The target was the ubiquitin-like domain of ubiquilin from Dictyostelium discoideum.

Target sequence: VKINIKSSTDNKFDVDVELGITVADFKKVIATKCSIPADQQRIIYSGRILKDHQTLDEIKIQDGHTVHLVKGAAPP

Starting minibinder sequence: SKKFKIKPTKNKEELIEQGIKIYEELNKAAAAGELGGATVADVDKKFEKFLEQVDDDNLDQANKALQDLADLAS

A model of the two together, with the target as the first chain:
């Protein structure tokens, strides 16, 4: 399915992913299309910052939905 | 001694954009060791509360939560 990414540091783009993947995997796909490494990505959907262990199915994101991408601090 | 100025607004997209900018600046300050007593976890918590208020259309509360987030820089 196609998920739209709205980034404050990059232009809007989309990624094509399966909804069974984890947020961690989703971040890796996003990193192939933008300058933010996966470990610095914060993804915001439906009033929440998504967590790496969740799946996109769990979050109930659907084809054509939009998420916000924000650059956060690198992990320690 | 820098302070973030928020612009109170009833425009949901403007609130989200302001929140994102402040969130990114706070995370940068934390990485530089410049975020006083607040932690990255504090920043994440305040930002999540702000986003919940925006999503619920509680815009007065969202503006307050945005100010609470911005105050972490002080």
């Amino acid at each position: 399915v196609k998920i739209n990414i709205k980034s404050s540091t990059d232009n809007k783009f989309d990624v094509d992913v399966e909804l069974g993947i984890t947020v961690a995997d989703f971040k890796k796909v996003i990193a192939t299309k933008c300058s933010i490494p996966a470990d610095q990505q914060r993804i915001i959907y439906s009033g929440r910052i998504l967590k790496d262990h969740q799946t996109l199915d769990e979050i109930k994101i659907q084809d054509g939905h939009t998420v916000h991408l924000v650059k956060g601090a690198a992990p320690p | 001694s820098k302070k973030f100025k928020i612009k109170p607004t009833k425009n949901k997209e403007e609130l989200i954009e302001q929140g994102i900018k402040i969130y990114e600046e706070l995370n940068k300050a934390a990485a530089a060791g410049e975020l006083g007593g607040a932690t990255v976890a504090d920043v994440d918590k305040k930002f999540e509360k702000f986003l919940e208020q925006v999503d619920d259309d509680n815009l007065d509360q969202a503006n307050k939560a945005l100010q609470d987030l911005a105050d972490l820089a002080s």

All structures and binding effects described here were predicted by computation, not measured in experiments.

## Trial 1: position 20

The swap p.Ile20Asn, in the binder's first helix, was predicted to be harmless but no improvement. Isoleucine had rested against target His68 and Val70, whereas the polar asparagine kept only Val70. The His68 contact from this position apparently added little. The starting design remained the baseline, the best design so far and the one on which the next swaps were made.

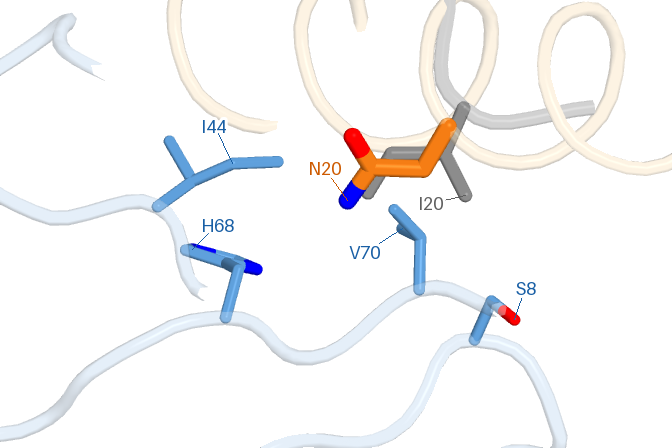
The swap p.Ile20Asn, with the old side chain in gray, the new one in orange, and target Ser8, Ile44, His68 and Val70 in blue. Throughout, dashed lines are the polar contacts of just the one model drawn; some don't hold up in repeat predictions, and the text doesn't count them.

## Trial 2: positions 47 and 48

Together, p.Phe47Asp and p.Glu48Arg in the second helix gave a large predicted loss. Binder Phe47 had covered target Ile44, while Glu48 only grazed target Gly47 and Arg48. The variant could not be placed reliably on the target. A carboxylate beside hydrophobic Ile44 and a positive charge near the target's arginine were both plausible causes, and neither swap was kept.

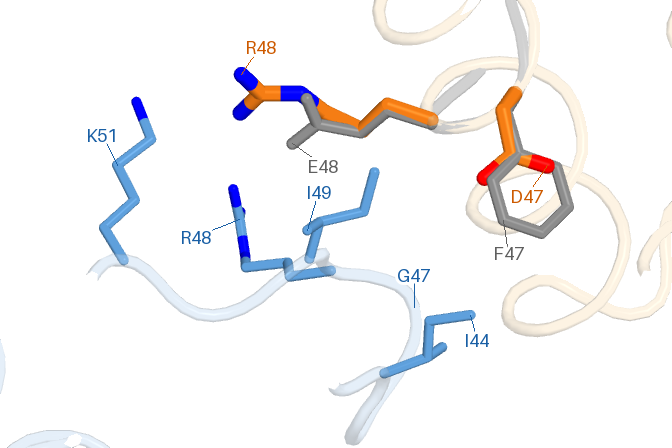
The swaps p.Phe47Asp and p.Glu48Arg, laid onto the earlier design's pose near target Ile44, Gly47, Arg48 and Ile49.

## Trial 3: positions 20 and 24

The pair p.Ile20Gln and p.Glu24Asp came out behind in the prediction and was dropped. In the baseline, first-helix Glu24 lay against target Val70 and hydrogen-bonded to Ser8 and the Lys71 backbone, a turn along from binder Ile20. The variant's pose was too uncertain to assign contacts. Since position 20 had tolerated an amide, the shorter reach of aspartate was the likelier problem, though it was not tested alone.

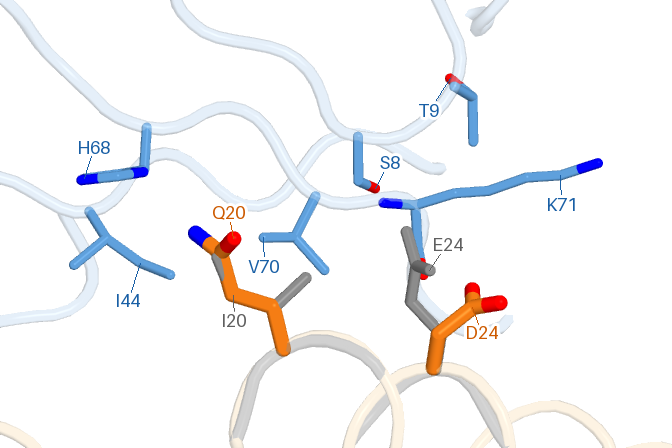
The swaps p.Ile20Gln and p.Glu24Asp, overlaid on the earlier design's pose beside target Ser8, His68, Val70 and Lys71.

## Trial 4: positions 20 and 55

Combining p.Ile20Met with p.Asp55Gly was predicted to improve binding. The longer, flexible methionine kept target His68 and Val70 and also reached Ser8 and Ile44. In the second helix, Asp55 had only brushed target Ser46 and Gly47. Its replacement made a backbone hydrogen bond to target Arg48, and binder Asp56 gained a salt bridge to the same arginine. Either site could have supplied the gain, and both swaps entered the baseline.

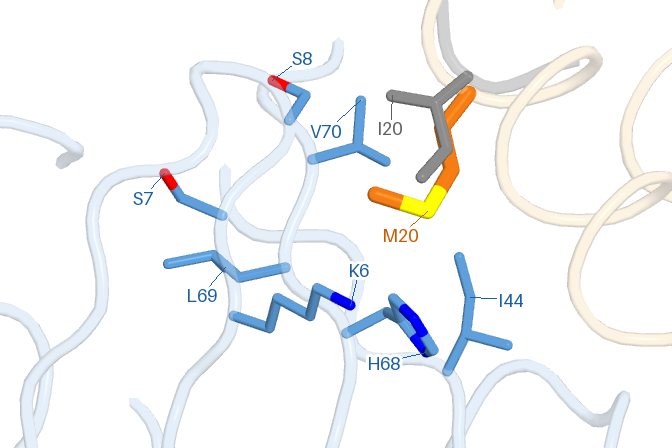
The swap p.Ile20Met among target residues including Ser8, Ile44, His68 and Val70.

## Trial 5: position 27

The predicted effect of p.Asn27Glu, in the first helix, was negative. Asparagine had lightly touched target Lys71, Gly72 and Ala73, but glutamate only skimmed Lys71 and formed no salt bridge with it. Binder Tyr23 also lost target Gly72, and binder Val40 lost Ala73. A charged group seemed poorly suited to this stretch of small, uncharged residues, and the baseline stood.

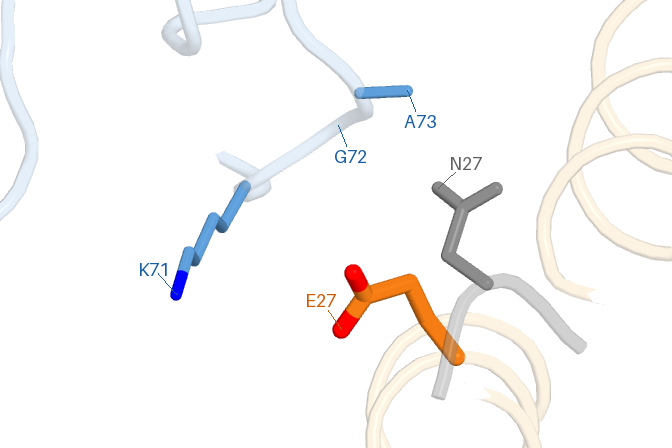
The swap p.Asn27Glu beside target Lys71, Gly72 and Ala73.

## Trial 6: position 23

With p.Tyr23Trp, the design came out far behind in the prediction. This first-helix tyrosine had fitted against target Arg42, Val70 and Gly72, and no dependable pose emerged with tryptophan. The bulkier double ring may have been too large for that space, although there were no new contacts to confirm this. Tyrosine stayed.

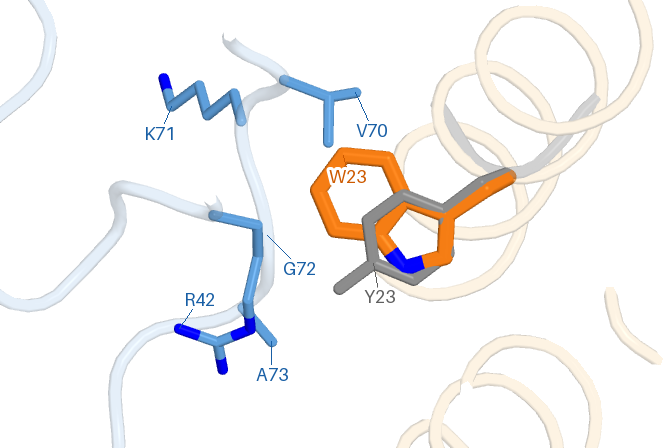
The swap p.Tyr23Trp, placed on the earlier design's pose with target Arg42, Val70 and Gly72.

## Trial 7: position 27

The swap p.Asn27Thr was neutral in the prediction. Threonine settled against target Gly72 and Ala73, which asparagine had only grazed. A small, uncharged side chain evidently fitted beside this loop, but the closer contact brought no clear advantage, so the baseline kept Asn27.

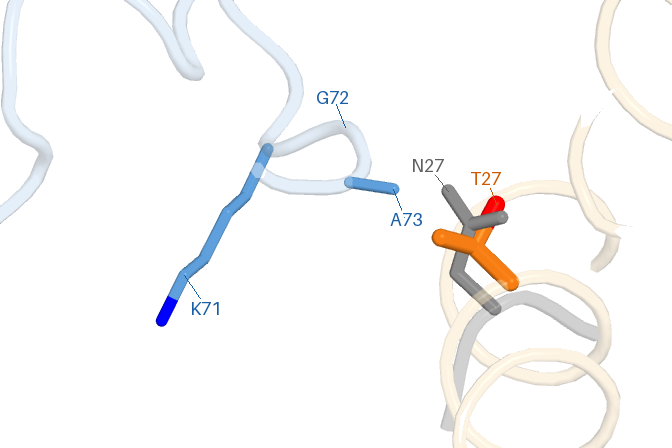
The swap p.Asn27Thr next to target Lys71, Gly72 and Ala73.

## Trial 8: position 24

On its own, p.Glu24Phe was predicted to impair binding. Glutamate's hydrogen bond to target Ser8 gave way to contact between the ring and target Lys71. Binder Asn27 gained a hydrogen bond to the target's Ala73 backbone, and binder Leu51 met Gly47, but binder Met20, Tyr23 and Phe47 lost target Ile44, Gly72 and Val70, respectively. The swap probably both removed a polar anchor and shifted the binder, and it was discarded.

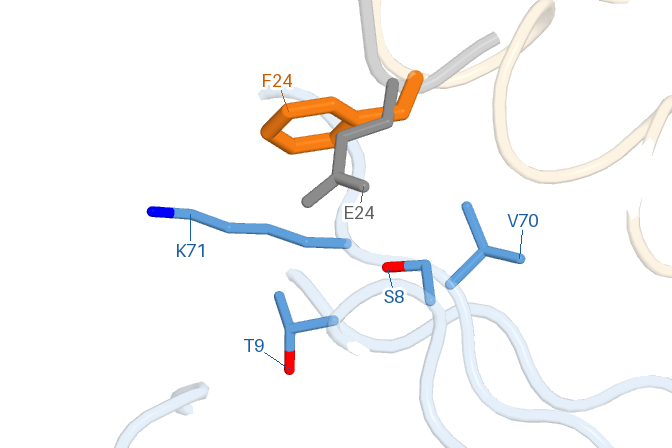
The swap p.Glu24Phe with target Ser8, Thr9, Val70 and Lys71.

## Trial 9: positions 17 and 27

Two first-helix swaps, p.Glu17Trp and p.Asn27Ile, produced a predicted gain. Position 17 traded a salt bridge with target Lys6 for contact between its broad ring and target Ser7 and Ser8. Ile27 sat against target Gly72 and Ala73, while binder Met20 lost target Ile44. Threonine had made similar contacts at position 27 without benefit, which pointed toward the tryptophan, but the more hydrophobic isoleucine may also have helped. Both were carried forward.

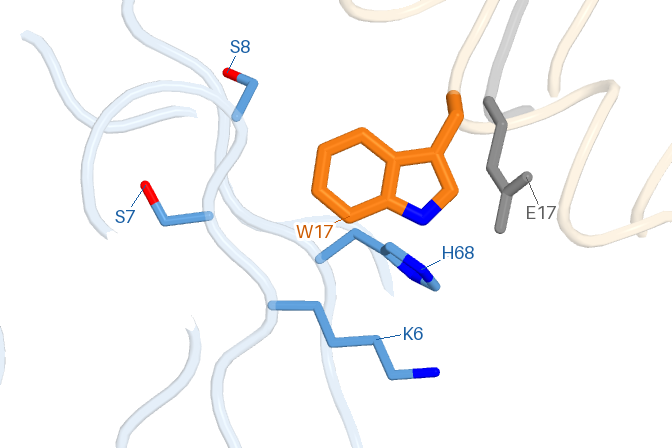
The swap p.Glu17Trp near target Lys6, Ser7, Ser8 and His68.

## Trial 10: positions 17 and 44

The reversal p.Trp17Glu, paired with p.Asp44Gln, was predicted to be very harmful. Glu17 recovered its salt bridge with target Lys6 but gave up Ser7 and Ser8. In the second helix, Asp44 had formed a salt bridge with target Arg42, whereas neutral glutamine made only glancing contact with Arg42 and Ala73. Losing the aromatic surface and losing that charge pair could each have mattered. The baseline was unchanged.

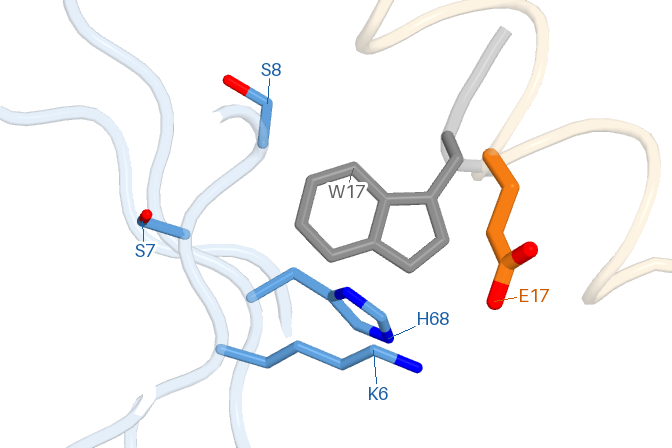
The swap p.Trp17Glu facing target Lys6, Ser7, Ser8 and His68.

## Trial 11: positions 20 and 45

Introducing p.Met20Ile and p.Lys45Ala led to a predicted loss, and neither was retained. Isoleucine held target His68 and Val70 but exchanged Ser8 for Ile44, and binder Trp17 picked up His68. Position 45, in the second helix, had no lasting target contact before or after. These contacts did not clearly explain the loss. Methionine may have fitted better, as trial 4 also hinted, or the lysine may have mattered within the binder.

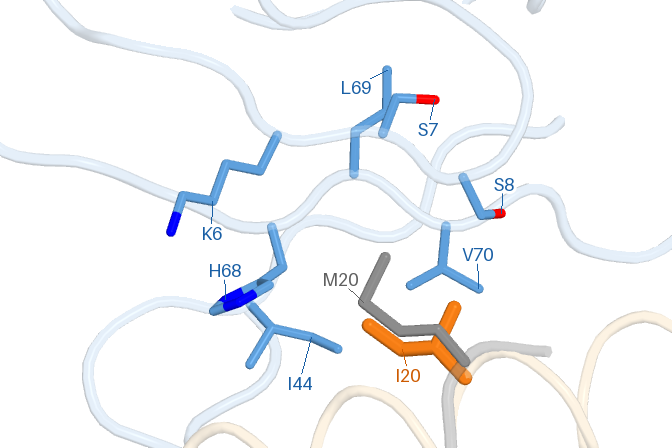
The swap p.Met20Ile with nearby target residues including Ser8, Ile44, His68 and Val70.

## Trial 12: position 31

The single swap p.Ala31Glu was predicted to be helpful. Alanine, late in the first helix, had made no consistent contact with the target. The longer glutamate lay along target Ala73 and hydrogen-bonded to the backbone of Ala74, probably helping to secure the target's C-terminal tail. Glu31 joined the baseline.

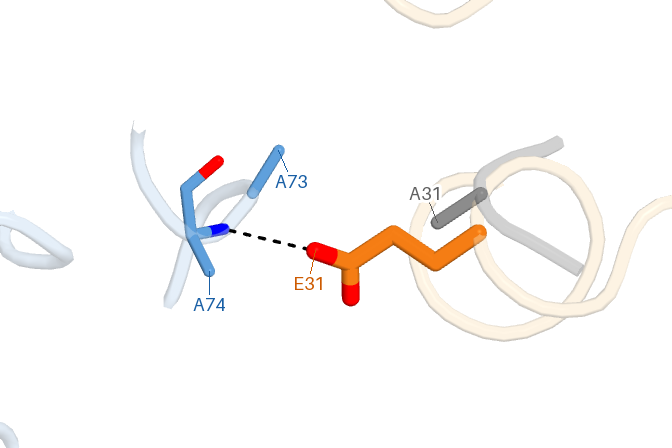
The swap p.Ala31Glu beside target Ala73 and Ala74.

## Trial 13: positions 24 and 31

For p.Glu24Val with p.Glu31Phe, the predicted effect was strongly negative. Val24 only skimmed target Ser8 and Val70, without glutamate's hydrogen bonds to Ser8 and the Lys71 backbone. Phe31 still touched target Ala73 but lost the bond to Ala74. Binder Ile27 and Val40 also parted from target Gly72 and Ala73, respectively. Nonpolar side chains cannot accept hydrogen bonds, which likely left the tail less well held. Both glutamates stayed.

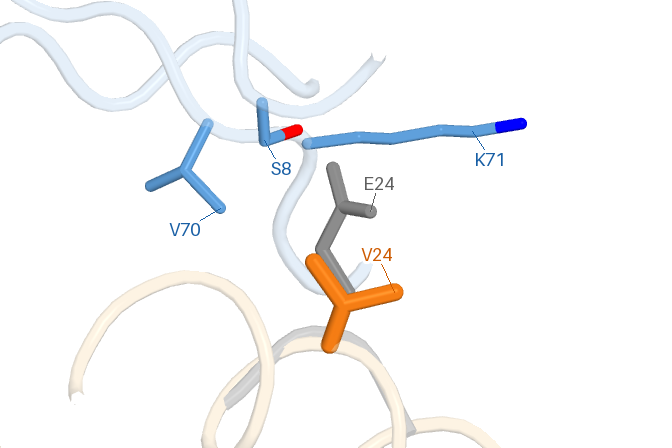
The swap p.Glu24Val with target Ser8, Val70 and Lys71.

## Trial 14: positions 23 and 40

The swaps p.Tyr23Leu and p.Val40Ile were predicted to impair binding severely and were dropped. Leucine kept target Val70 but missed Arg42 and Gly72, while position 40, in the second helix, lost target Ala73. Binder Trp17 and Phe47 lost target Lys6 and Val70, respectively, and Glu24 lost its bond to the target's Lys71 backbone. Taken with trial 6, this suggested a need for tyrosine's particular shape, although Ile40 may have shared the blame.

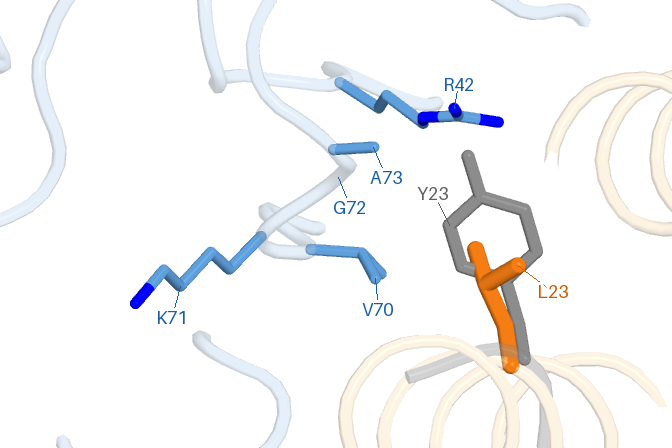
The swap p.Tyr23Leu among target residues including Arg42, Val70 and Gly72.

## Trial 15: positions 40 and 51

A variant with p.Val40Pro and p.Leu51Ala, both in the second helix, came out behind in the prediction. Leucine had spanned target Ile44, Gly47 and Ile49, whereas alanine scarcely reached Gly47. Proline preserved the contact with target Ala73, and binder Glu52 gained a backbone-to-backbone hydrogen bond with target Gly47. Reduced hydrophobic cover was a likely cause, though proline can also strain a helix. The baseline stood.

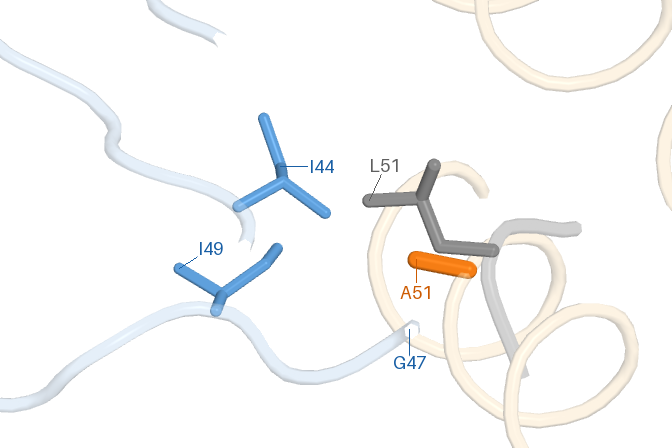
The swap p.Leu51Ala opposite target Ile44, Gly47 and Ile49.

## Trial 16: position 13

Making p.Glu13Ser in the first helix resulted in a predicted loss. Glutamate had formed a salt bridge with target Lys6 and a hydrogen bond to His68. Serine, presumably too short and lacking the charge, held neither. Binder Trp17 also lost target Ser7, and binder Phe47 lost Val70. The swap was not kept.

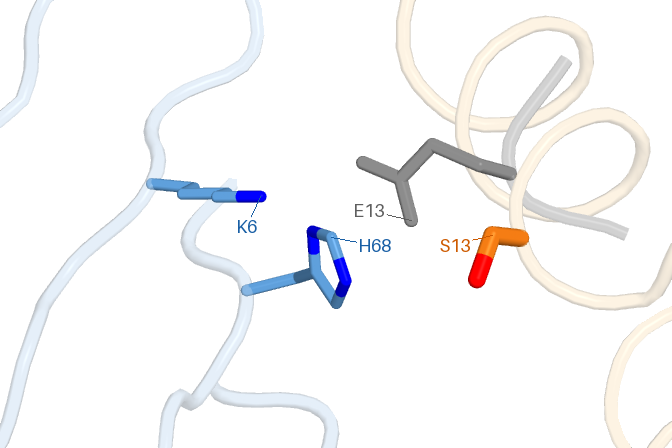
The swap p.Glu13Ser near target Lys6 and His68.

## The final design

The best design overall was the baseline set in trial 12, carrying p.Glu17Trp, p.Ile20Met, p.Asn27Ile, p.Ala31Glu and p.Asp55Gly. It came out far ahead of the start in the prediction, with a confidently modelled interface.

Final sequence: SKKFKIKPTKNKEELIWQGMKIYEELIKAAEAGELGGATVADVDKKFEKFLEQVGDDNLDQANKALQDLADLAS

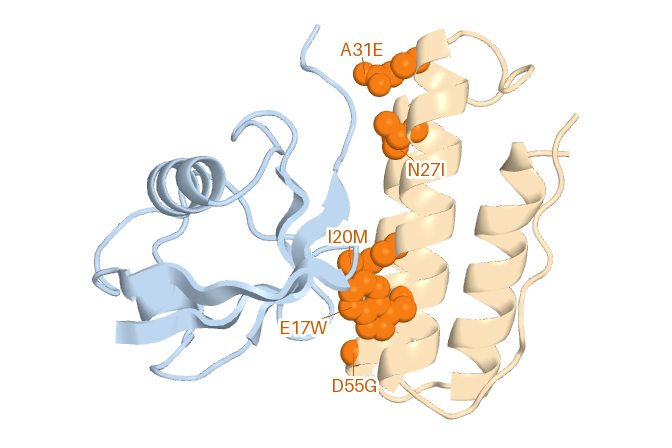
The whole final complex, with the target in pale blue, the binder in pale orange and side chains that differ from the start as orange spheres.

## What this target wants from a binder

The predictions favored hydrophobic cover of the target surface around Ile44, Ile49, His68 and Val70. Binder Phe47 and Leu51 supplied it from the second helix, and Ile16, Met20 and Tyr23 from the first. At the margins, they favored Trp17 against target Lys6 to Ser8 and an uncharged residue at position 27 beside target Gly72 and Ala73. Trp17, Met20, Ile27 and Gly55, whose backbone bonded to target Arg48 when introduced, all arrived in pairs, so their individual shares remained uncertain.

The predictions also favored three binder glutamates with specific target partners: Glu13 for Lys6 and His68, Glu24 for Ser8 and the Lys71 backbone, and Glu31 for the Ala74 backbone. These sites appeared to need both reach and a hydrogen-bond acceptor.

The clearest things to avoid, each predicted to be harmful alone, were serine at binder position 13, tryptophan at 23, phenylalanine at 24 and glutamate at 27. Paired swaps argued less directly against shrinking Tyr23 or Leu51, shortening Glu24, making Glu31 nonpolar, neutralizing Asp44 or putting a charge in place of Phe47.